The target is an AMP-binding enzyme from Kutzneria buriramensis, or perhaps one domain of it, a member of a family known for using ATP to activate acids. The binder is a small protein of three helices joined by loops.

Target sequence: MSVALKIPSVLTMLRLTAQRYPKIVAVKDTYRKLTYESLLDEVRRLASYLRDLGVRPGTLVASCLPRGVAAVVTQAAVFTAGAVHVPIDADHPDELVSRLLDGVNARYLVVERERRVIGDVRQIAFGAPGIDESSPDEA

Starting binder sequence: DDDDDEYEGDYDFVSFIARPVARYLKLPKKKAKKFIKKMKKFMKKNGIDKNSADSAKLEKLVQEFIQKLKEEQ

Backbone model:
């Protein structure tokens, strides 16, 4: 009776799938592919970073990323954090991105590189270890 | 590997979560494809927009969809 009436959460099912099939490719684009184990690792790190920045259930988190692995990892991380994902087309000019963010009152934006947007928007650089230092450009 | 064929450029969020759900349910490849299509239709019917997704609502709808399929057996 127990398990038949309750279905595990999506995150639990993802975790169990990754345990059983760690090396199966979960997502790929022309530049990268991630197995389930690699995907979970990236998703957990980004989700933890978002929570550290104040993202909570119901928080709007926008992304401005090309289609592909980065977009999927970001969507999954926002889902893991219990937040609401607002995708913005990466090909939009900065002015339009600013208007879209203002229109939904989003204060978090995941990007590949910093955009010139107006307002109190925290930008998160995808691919940098946001939990750790993001760039070795410093001396 | 035949699992690589699942990613023919469809990166919508519902498809992303539907694949591990189908694997958790141990569906064969052909049934998994049908399951994913049915889940996408169910989510759209229940107001899940590809452009934005409330995580709590999405979780609830995934569980409702799976439960509904189990009750049909």
């Amino acid at each position: 009776m127990s398990v038949a009436l309750k279905i595990p959460s999506v995150l639990t099912m993802l975790r169990l799938t990754a345990q059983r099939y760690p090396k199966i490719v979960a997502v790929k684009d022309t530049y990268r592919k991630l197995t389930y184990e690699s995907l979970l690792d990236e998703v957990r790190r980004l989700a933890s970073y978002l929570r550290d920045l104040g993202v909570r259930p119901g928080t709007l988190v926008a992304s401005c990323l090309p289609r592909g692995v980065a977009a999927v990892v970001t969507q999954a991380a926002v889902f893991t954090a219990g937040a609401v994902h607002v995708p913005i087309d990466a090909d939009h000019p900065d002015e339009l991105v600013s208007r879209l963010l203002d229109g939904v009152n989003a204060r978090y934006l995941v990007v590949e590189r910093e955009r010139r947007v107006i307002g109190d928007v925290r930008q998160i650089a995808f691919g940098a270890p946001g939990i750790d230092e993001s760039s070795p450009d410093e001396a | 590997d035949d699992d690589d064929d699942e990613y023919e450029g469809d990166y919508d969020f519902v498809s992303f979560i539907a694949r591990p759900v189908a694997r958790y349910l141990k569906l064969p490849k052909k049934k998994a494809k049908k399951f994913i299509k049915k889940m996408k239709k169910f989510m759209k019917k229940n107001g899940i927009d590809k452009n934005s997704a409330d995580s709590a609502k999405l979780e609830k709808l995934v569980q409702e969809f799976i439960q509904k399929l189990k009750e049909e057996q």

The site on the target is largely greasy. Val10, Leu14, Leu39, Val72, Ala76 and Phe79 come from its helices, and Val84 to Pro87 form a strand along one edge. Polar and charged spots lie among them, notably Asp29, Arg67 and the exposed backbone near Ser9 and Val10. The binder covers this surface with its first and third helices and the loops leading into them. Every structure and every verdict on binding here comes out of a computer model; nothing has been measured at the bench.

What happens when a small polar residue beside the target's edge strand becomes a nonpolar ring? The first mutant carries p.Ser52Pro, in the loop before the binder's third helix, where Ser52 only grazes the target's His85 and Pro87. The modelled interface improves, and this mutant becomes the current lead. Pro52 now rests against the target's Val86, and neighbouring Asp54 gains contact with Val84. A likely reason is that proline's nonpolar surface suits a valine better than serine's hydroxyl does.

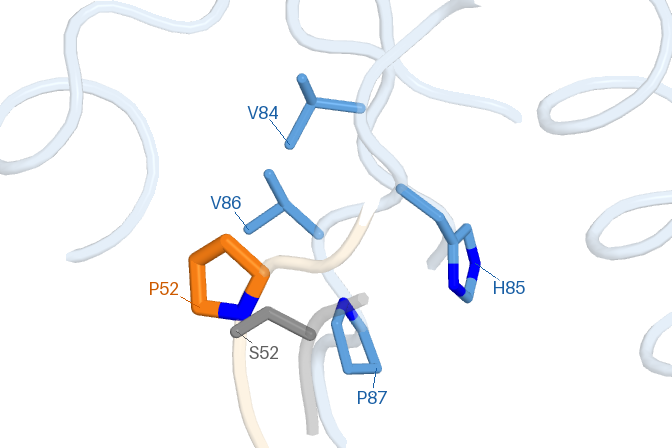
p.Ser52Pro near the target's Val84, His85, Val86 and Pro87, with the old side chain in gray, the new one in orange and the target in blue. These views use one predicted model apiece and draw its polar contacts as dashes; the text follows the consensus of the predictions, so the two can differ.

Can a branched aliphatic side chain stand in for an aromatic one on helix 1? This mutant combines p.Tyr24Leu with two loop swaps, p.Asp10Trp and p.Lys50Arg. Tyr24 lies over the target's Ile7, Pro8, Met13 and Leu16, while Asp10 and Lys50 make only marginal contacts. The modelled interface deteriorates, so the current lead stays. Leu24 keeps Pro8 and Met13 but loses Ile7 and Leu16, and Trp10 gains nothing firm. Leucine's smaller side chain probably covers less of this pocket, though the three swaps can't be separated.

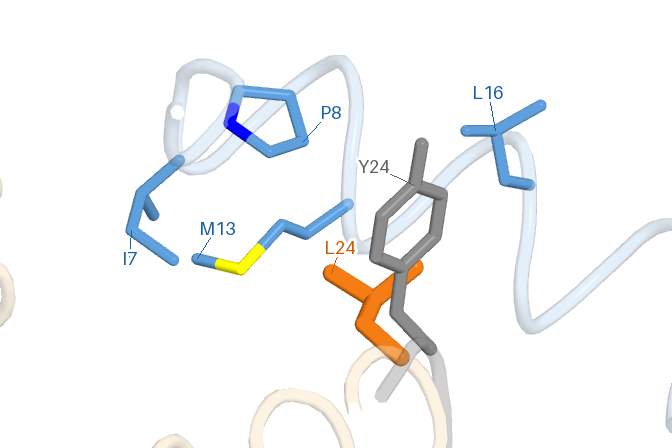
p.Tyr24Leu near the target's Ile7, Pro8, Met13 and Leu16.

Does the binder need a large aromatic at position 11? Here p.Tyr11Pro changes the loop before helix 1, while p.Glu59Asp and p.Val62Ala trim helix 3. Tyr11 touches the target's Asp29 and Arg67 and shares a backbone-to-backbone hydrogen bond with Gly68. Glu59 contacts Ser9 and Val10 and hydrogen-bonds to Val10's backbone; Val62 leans on Val10. The modelled interface improves again, and all three swaps carry forward in a new current lead. Pro11 sits against Asp29 and Gly68, Asp59 keeps Ser9 and the hydrogen bond, and Ala62 hardly reaches Val10. Asp59 preserves the acid, but which swap brings the gain is unknown.

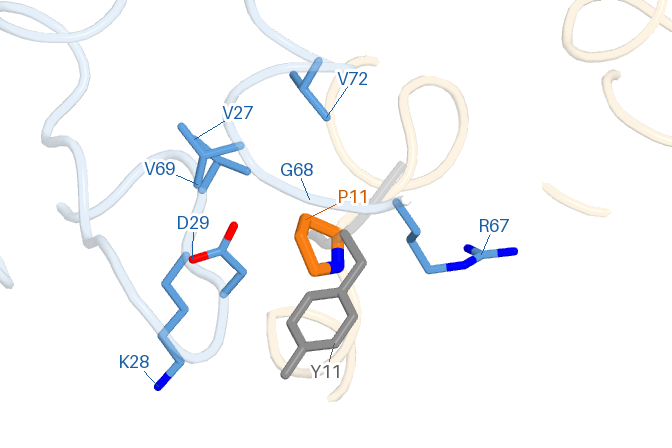
p.Tyr11Pro near the target's Val27, Lys28, Asp29, Arg67, Gly68, Val69 and Val72.

Will the strand-facing loop accept a positive charge? The next mutant joins p.Pro52Lys and p.Asp54Pro, whose original residues touch the target's Val86 and Val84, with p.Pro28Asp, in a loop with no steady target contact. The modelled interface deteriorates badly, and the current lead holds. Lys52 stretches across Leu60, Val84 and Val104, and Pro54 still meets Val84. Placing a charge among nonpolar residues may be costly, but the contacts alone don't explain so large a drop.

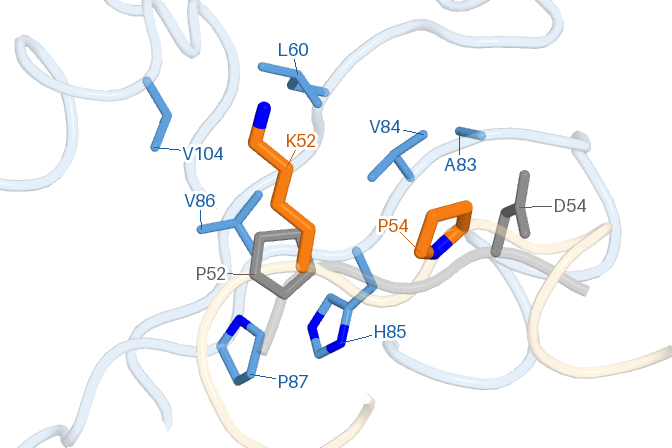
p.Pro52Lys and p.Asp54Pro near the target's Leu60, Ala83, Val84, His85, Val86, Pro87 and Val104.

What if position 52 takes a negative charge instead, while two acids nearby lose theirs? This mutant has p.Pro52Glu, p.Asp54Ala and p.Asp59Gln. In the lead, Pro52 touches Val86, Asp54 touches Val84, and Asp59 contacts Ser9 while hydrogen-bonding to the backbone of Val10, all on the target. The result is a steep decline in the modelled interface, and the current lead remains. The model can't place this binder reliably, so there are no new contacts to read. Glutamate's charge is a poor match for Val86, which may contribute.

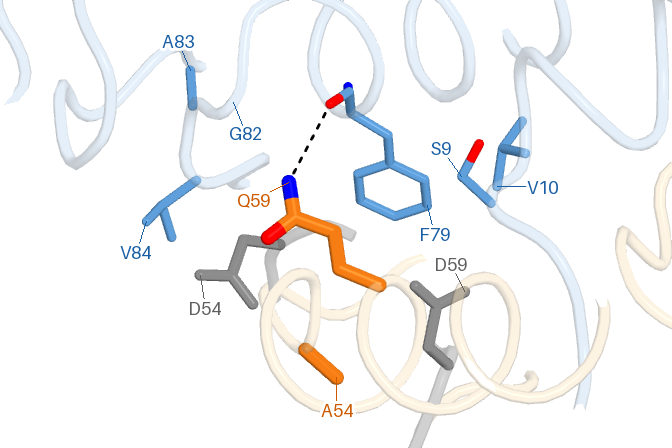
p.Asp59Gln and p.Asp54Ala near the target's Ser9, Val10, Phe79, Gly82, Ala83 and Val84.

Could arginine replace the aromatic at position 24? The swap p.Tyr24Arg comes with p.Asp49Ser in a loop and p.Lys70Glu on helix 3. Tyr24 covers the target's Pro8, Met13 and Leu16; Asp49 and Lys70 sit loosely near Pro87 and Leu5. The modelled interface deteriorates sharply, leaving the current lead in place. No dependable arrangement emerges. The likeliest problem is a charged side chain facing a greasy pocket, although the other two swaps may share the blame.

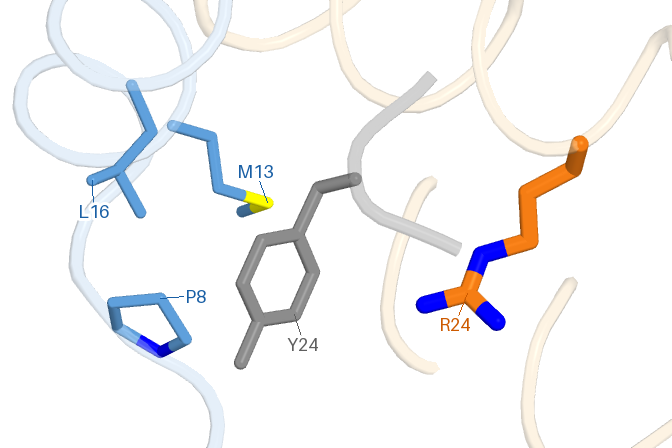
p.Tyr24Arg, laid onto the earlier design's pose, near the target's Pro8, Met13 and Leu16.

How much polarity can the middle of helix 1 take? This mutant brings p.Phe16His and p.Arg23Leu on helix 1 and p.Leu58Phe on helix 3. Phe16 is buried against the target's Leu14, Ala26, Leu39 and Val72, Arg23 lies along Thr17 and Tyr21, and Leu58 meets Val10 and Phe79. The modelled interface deteriorates, and the current lead stands. His16 finds a hydrogen bond to Gln75 but gives up Ala26 and Leu39; Leu23 drops Thr17, while Phe58 keeps both partners. Histidine's polarity probably suits this greasy patch less well than phenylalanine.

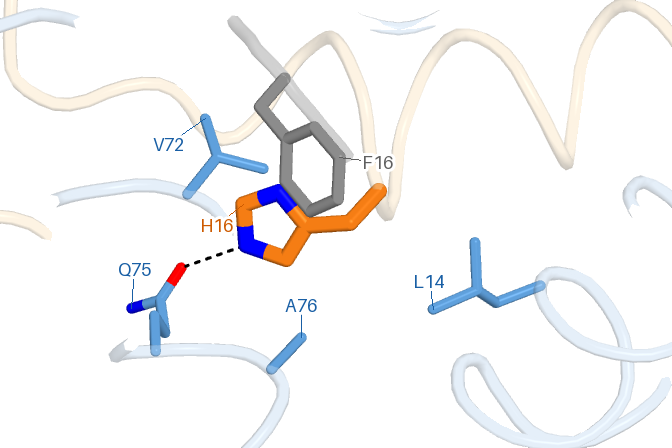
p.Phe16His, with the old binder laid onto the new pose, near the target's Leu14, Val72, Gln75 and Ala76.

Is extra greasy contact worth more than an acid at position 59? Here p.Asp59Met and p.Gln67Phe alter helix 3, and p.Arg19Tyr alters helix 1. Asp59 has its Ser9 contact and its hydrogen bond to Val10's backbone, Gln67 rests on the target's Leu5, and Arg19 only skims Ala26 and Tyr36. The modelled interface suffers a large loss, so the lead is unchanged. Met59 does gather Ile7, Ser9 and Val10, but the hydrogen bond is gone, and Phe67 has no steady partner. Methionine can't replace the carboxylate's charge, which may matter here.

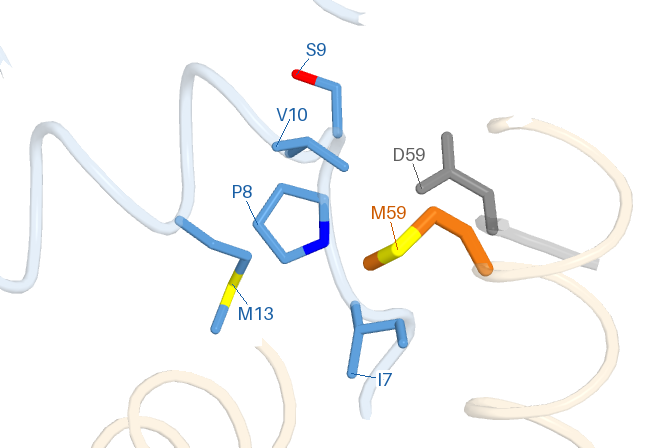
p.Asp59Met near the target's Ile7, Pro8, Ser9, Val10 and Met13.

Does an amide do the work of an acid, and a lysine that of a proline? The mutant combines p.Asp59Asn with p.Pro11Lys and p.Tyr24Leu. Pro11 lies on the target's Asp29 and Gly68, Tyr24 on Pro8, Met13 and Leu16, and Asp59 on Ser9, with its bond to Val10's backbone. The modelled interface deteriorates greatly; the current lead survives. Asn59 retains both interactions, Lys11 turns to Arg67 and regains a backbone-to-backbone hydrogen bond with Gly68, and Leu24 loses Pro8. Bringing lysine up to another positive charge looks unfavourable, but the culprit can't be singled out.

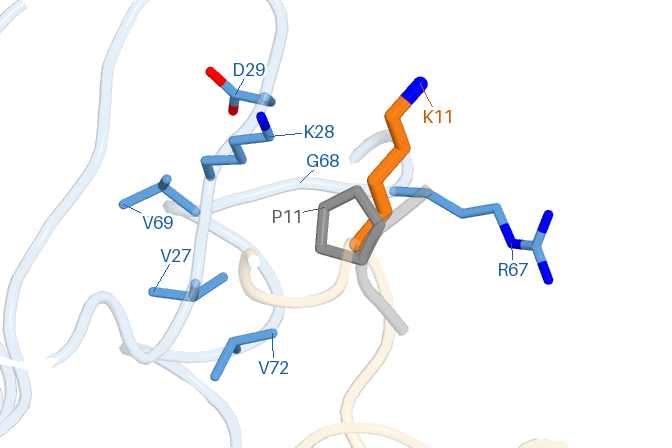
p.Pro11Lys near the target's Val27, Lys28, Asp29, Arg67, Gly68, Val69 and Val72.

What does position 59 show when it changes alone? The single swap p.Asp59Tyr replaces the helix 3 acid that contacts the target's Ser9 and hydrogen-bonds to Val10's backbone. The modelled interface gets much worse, and the current lead is kept. Tyr59 still touches Ser9, but the hydrogen bond disappears, as does Ile17's contact with Leu14. This time the loss belongs to one swap, and it fits a need for a compact, charged side chain.

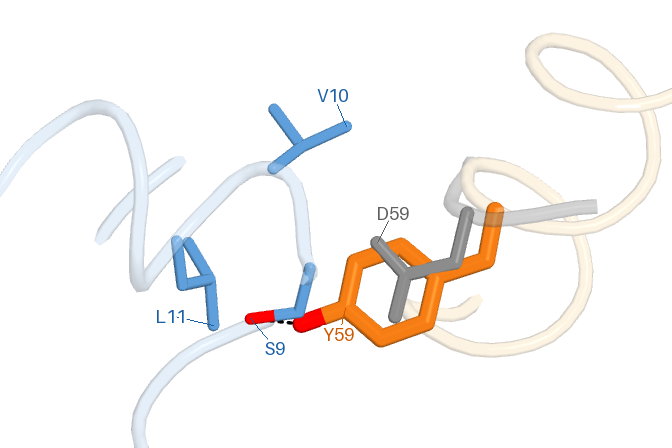
p.Asp59Tyr near the target's Ser9, Val10 and Leu11.

Can an acid in the first loop grow longer without harm? p.Asp10Glu does that, alongside p.Pro52Ser and p.Ala53Asn. Asp10 contacts the target's Arg67, Pro52 touches Val86, and Ala53 shares a backbone-to-backbone hydrogen bond with His85. The modelled interface is essentially level, so the lead doesn't change. Glu10 keeps Arg67 and hydrogen-bonds to Thr30, but also crowds the like-charged Asp29, a possible offset. Ser52 slackens its hold on Val86, and Asn53 keeps the His85 bond while adding Phe79.

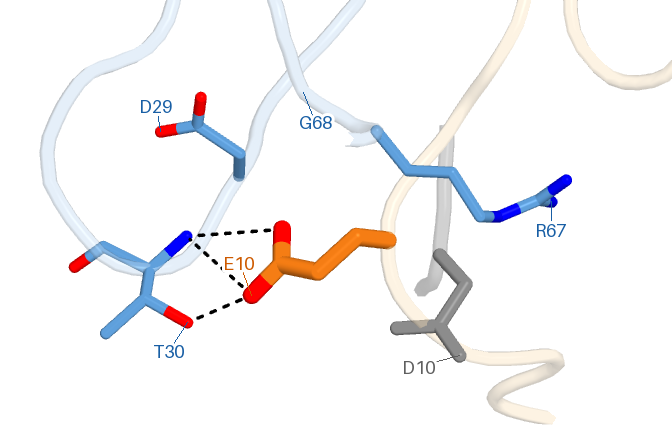
p.Asp10Glu near the target's Asp29, Thr30, Arg67 and Gly68.

Does filling an empty spot help? p.Gly9Val puts a greasy side chain in the first loop, where Gly9 has no steady contact. The modelled interface hardly moves, and the current lead stays. Val9 does reach the target's Val27 and Lys28, yet the added contact brings no predicted benefit. Perhaps it is too exposed to count for much.

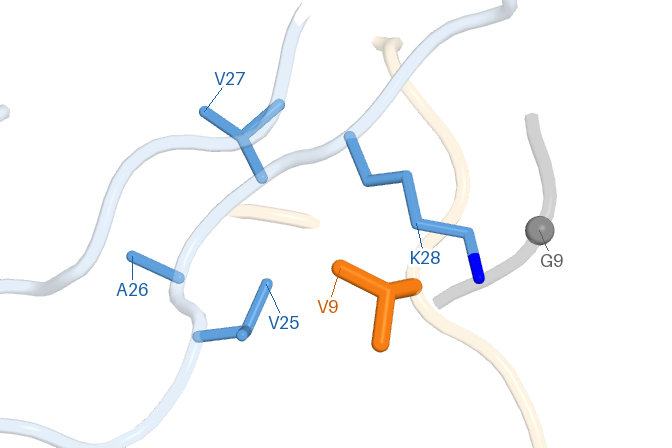
p.Gly9Val, with the old binder laid onto the new pose, near the target's Val25, Ala26, Val27 and Lys28.

What about an aromatic near the binder's start? p.Asp2Tyr replaces an acid that only brushes the target's Tyr21 and Ile24. The modelled interface is unaffected, and the lead carries on as before. Tyr2 makes no steady contact, which fits a position with little role in binding.

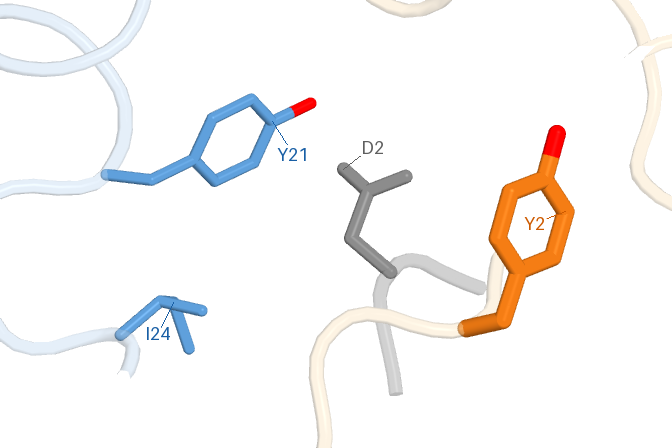
p.Asp2Tyr near the target's Tyr21 and Ile24.

Does the side chain at position 53 matter if the backbone does the bonding? p.Ala53Glu tests this in the loop before helix 3, where Ala53 pairs backbone to backbone with the target's His85. The modelled interface deteriorates, and the current lead remains. The hydrogen bond survives, while Ile17 on helix 1 loses Leu14. Glutamate's charge may sit badly near this mostly nonpolar edge, but the contacts give no clear explanation.

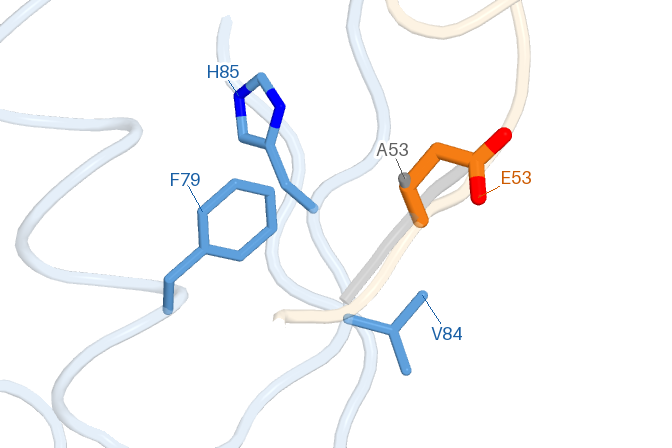
p.Ala53Glu near the target's Phe79, Val84 and His85.

Is it the ring or the hydroxyl that counts at position 24? p.Tyr24Phe keeps the ring, accompanied by p.Gly9Ala and p.Arg19Lys. Tyr24 covers the target's Pro8, Met13 and Leu16, Gly9 has no steady partner, and Arg19 lies loosely by Ala26 and Tyr36. The modelled interface comes out about even, so the current lead is retained. Phe24 holds all three of Tyr24's partners, and Lys19 preserves the positive charge. The aromatic ring probably does most of the work, with the hydroxyl dispensable.

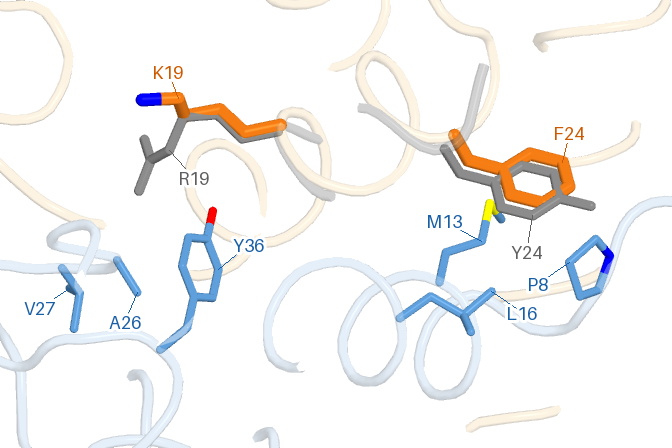
p.Tyr24Phe and p.Arg19Lys near the target's Pro8, Met13, Leu16, Ala26, Val27 and Tyr36.

Can the start of helix 3 host several large rings? This mutant has p.Asp54Tyr, p.Ser55Phe and p.Asp59Tyr. Asp54 touches the target's Val84, Ser55 touches Phe79, and Asp59 holds Ser9 and Val10's backbone. The modelled interface deteriorates heavily, and the lead keeps its place. The predicted placement is too uncertain to yield contacts. p.Asp59Tyr is already costly alone, so the other two swaps can't be judged; their added bulk may also be hard to fit.

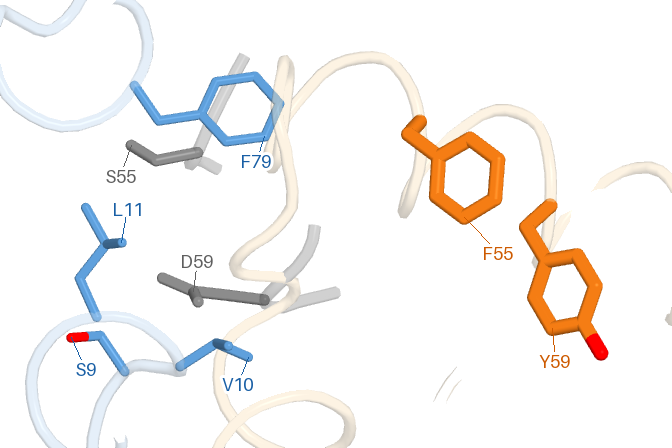
p.Asp59Tyr and p.Ser55Phe, laid onto the earlier design's pose, near the target's Ser9, Val10, Leu11 and Phe79.

Does position 16 accept a ring with a hydroxyl? p.Phe16Tyr is joined by p.Pro11Leu and p.Lys50Arg. Phe16 fills the space by the target's Leu14, Ala26, Leu39 and Val72, Pro11 meets Asp29 and Gly68, and Lys50 hovers near Pro87. The modelled interface drops severely, and the current lead goes on. Tyr16 holds Val72 and adds Ala76 but loses the other three, while Leu11 keeps both of proline's partners. The extra hydroxyl is probably unwelcome in such greasy surroundings, though the swaps came together.

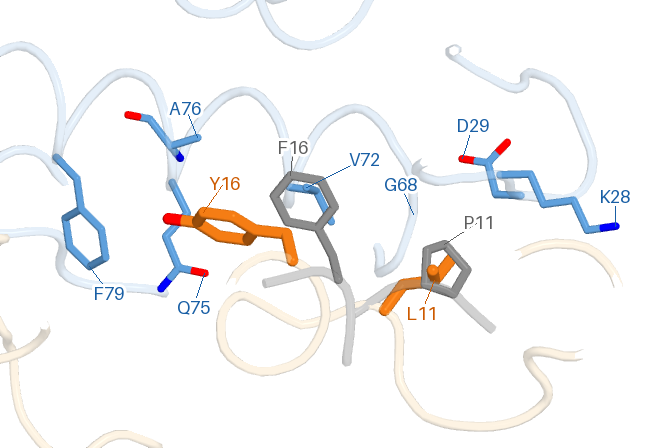
p.Phe16Tyr and p.Pro11Leu near the target's Lys28, Asp29, Gly68, Val72, Gln75, Ala76 and Phe79.

And a full positive charge at that spot? p.Phe16Lys appears with p.Arg19Lys and p.Lys50Tyr. Again Phe16 lies against the target's Leu14, Ala26, Leu39 and Val72, while Arg19 and Lys50 have only loose contacts. The modelled interface deteriorates drastically, and the lead stays. No trustworthy placement results. A charge facing this nonpolar patch is the likeliest reason, since p.Arg19Lys also appears in a mutant that holds level.

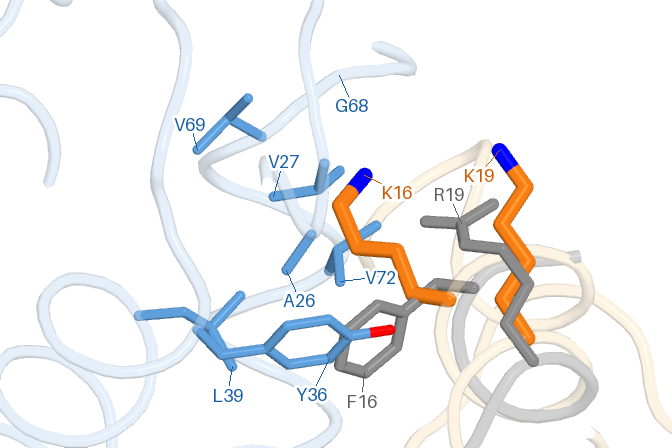
p.Phe16Lys and p.Arg19Lys, laid onto the earlier design's pose, near the target's Ala26, Val27, Tyr36, Leu39, Gly68, Val69 and Val72.

Finally, can the binder give up its charge pairing with Arg67? p.Asp12Tyr removes an acid that forms a salt bridge with that target residue, together with p.Asp49Met, near Pro87, and p.Ser55Trp, at Phe79. The modelled interface worsens by a wide margin, leaving the current lead untouched. The binder's position can't be predicted with confidence. Losing the negative charge opposite Arg67 plausibly hurts, but the tryptophan may be just as much to blame.

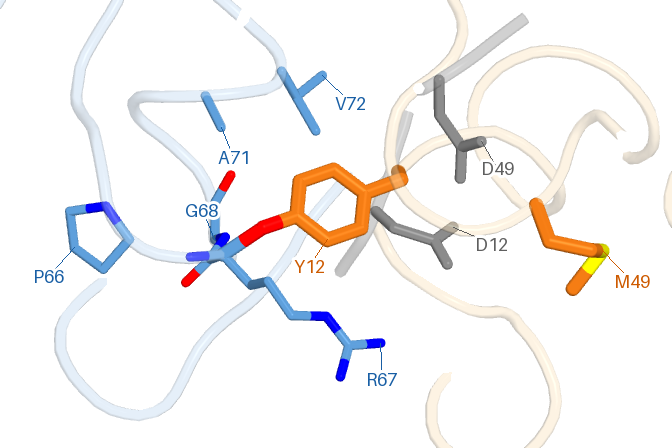
p.Asp12Tyr and p.Asp49Met near the target's Pro66, Arg67, Gly68, Ala71 and Val72.

The overall best design is therefore the starting binder with p.Ser52Pro, p.Tyr11Pro, p.Glu59Asp and p.Val62Ala, and its modelled interface is far better than the original's.

Final binder sequence: DDDDDEYEGDPDFVSFIARPVARYLKLPKKKAKKFIKKMKKFMKKNGIDKNPADSAKLDKLAQEFIQKLKEEQ

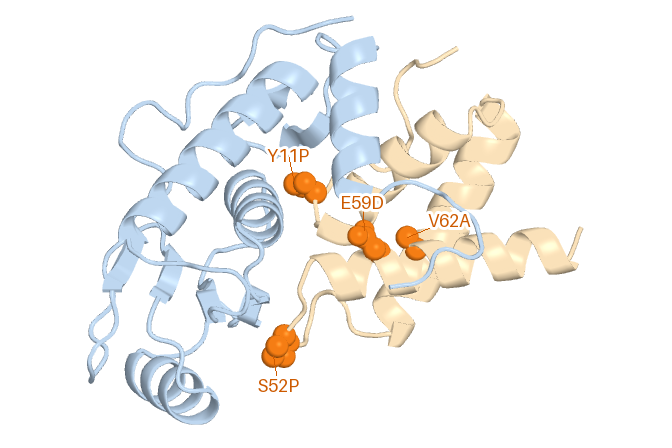
The whole final complex, with the target in pale blue, the binder in pale orange and the side chains that differ from the start as orange spheres.

What does this target want from a binder? The predictions favor a greasy first helix. Position 16 calls for phenylalanine against Leu14, Ala26, Leu39 and Val72; histidine, tyrosine and lysine all came with losses, though always in company. Position 24 wants an aromatic ring over Pro8, Met13 and Leu16. Phenylalanine appears to serve as well as tyrosine, while leucine and arginine came with losses.

On helix 3, position 59 wants a short acid near Ser9 and the backbone of Val10. Tyrosine fails there on its own, and glutamine, methionine and asparagine fared badly in combinations. In the loops, acids at 10 and 12 suit Arg67, and proline is a good choice at 11. Proline also helps at 52, where the charged residues tried came with heavy losses, although serine was tolerated alongside other swaps. Position 53 is best kept free of glutamate.

Positions 2 and 9 look permissive, so effort spent there is expected to return little. Above all, the predictions advise against putting charge on the greasy patches or trading away the acid at 59 for more contact. Where swaps were only tried together, these lessons remain provisional.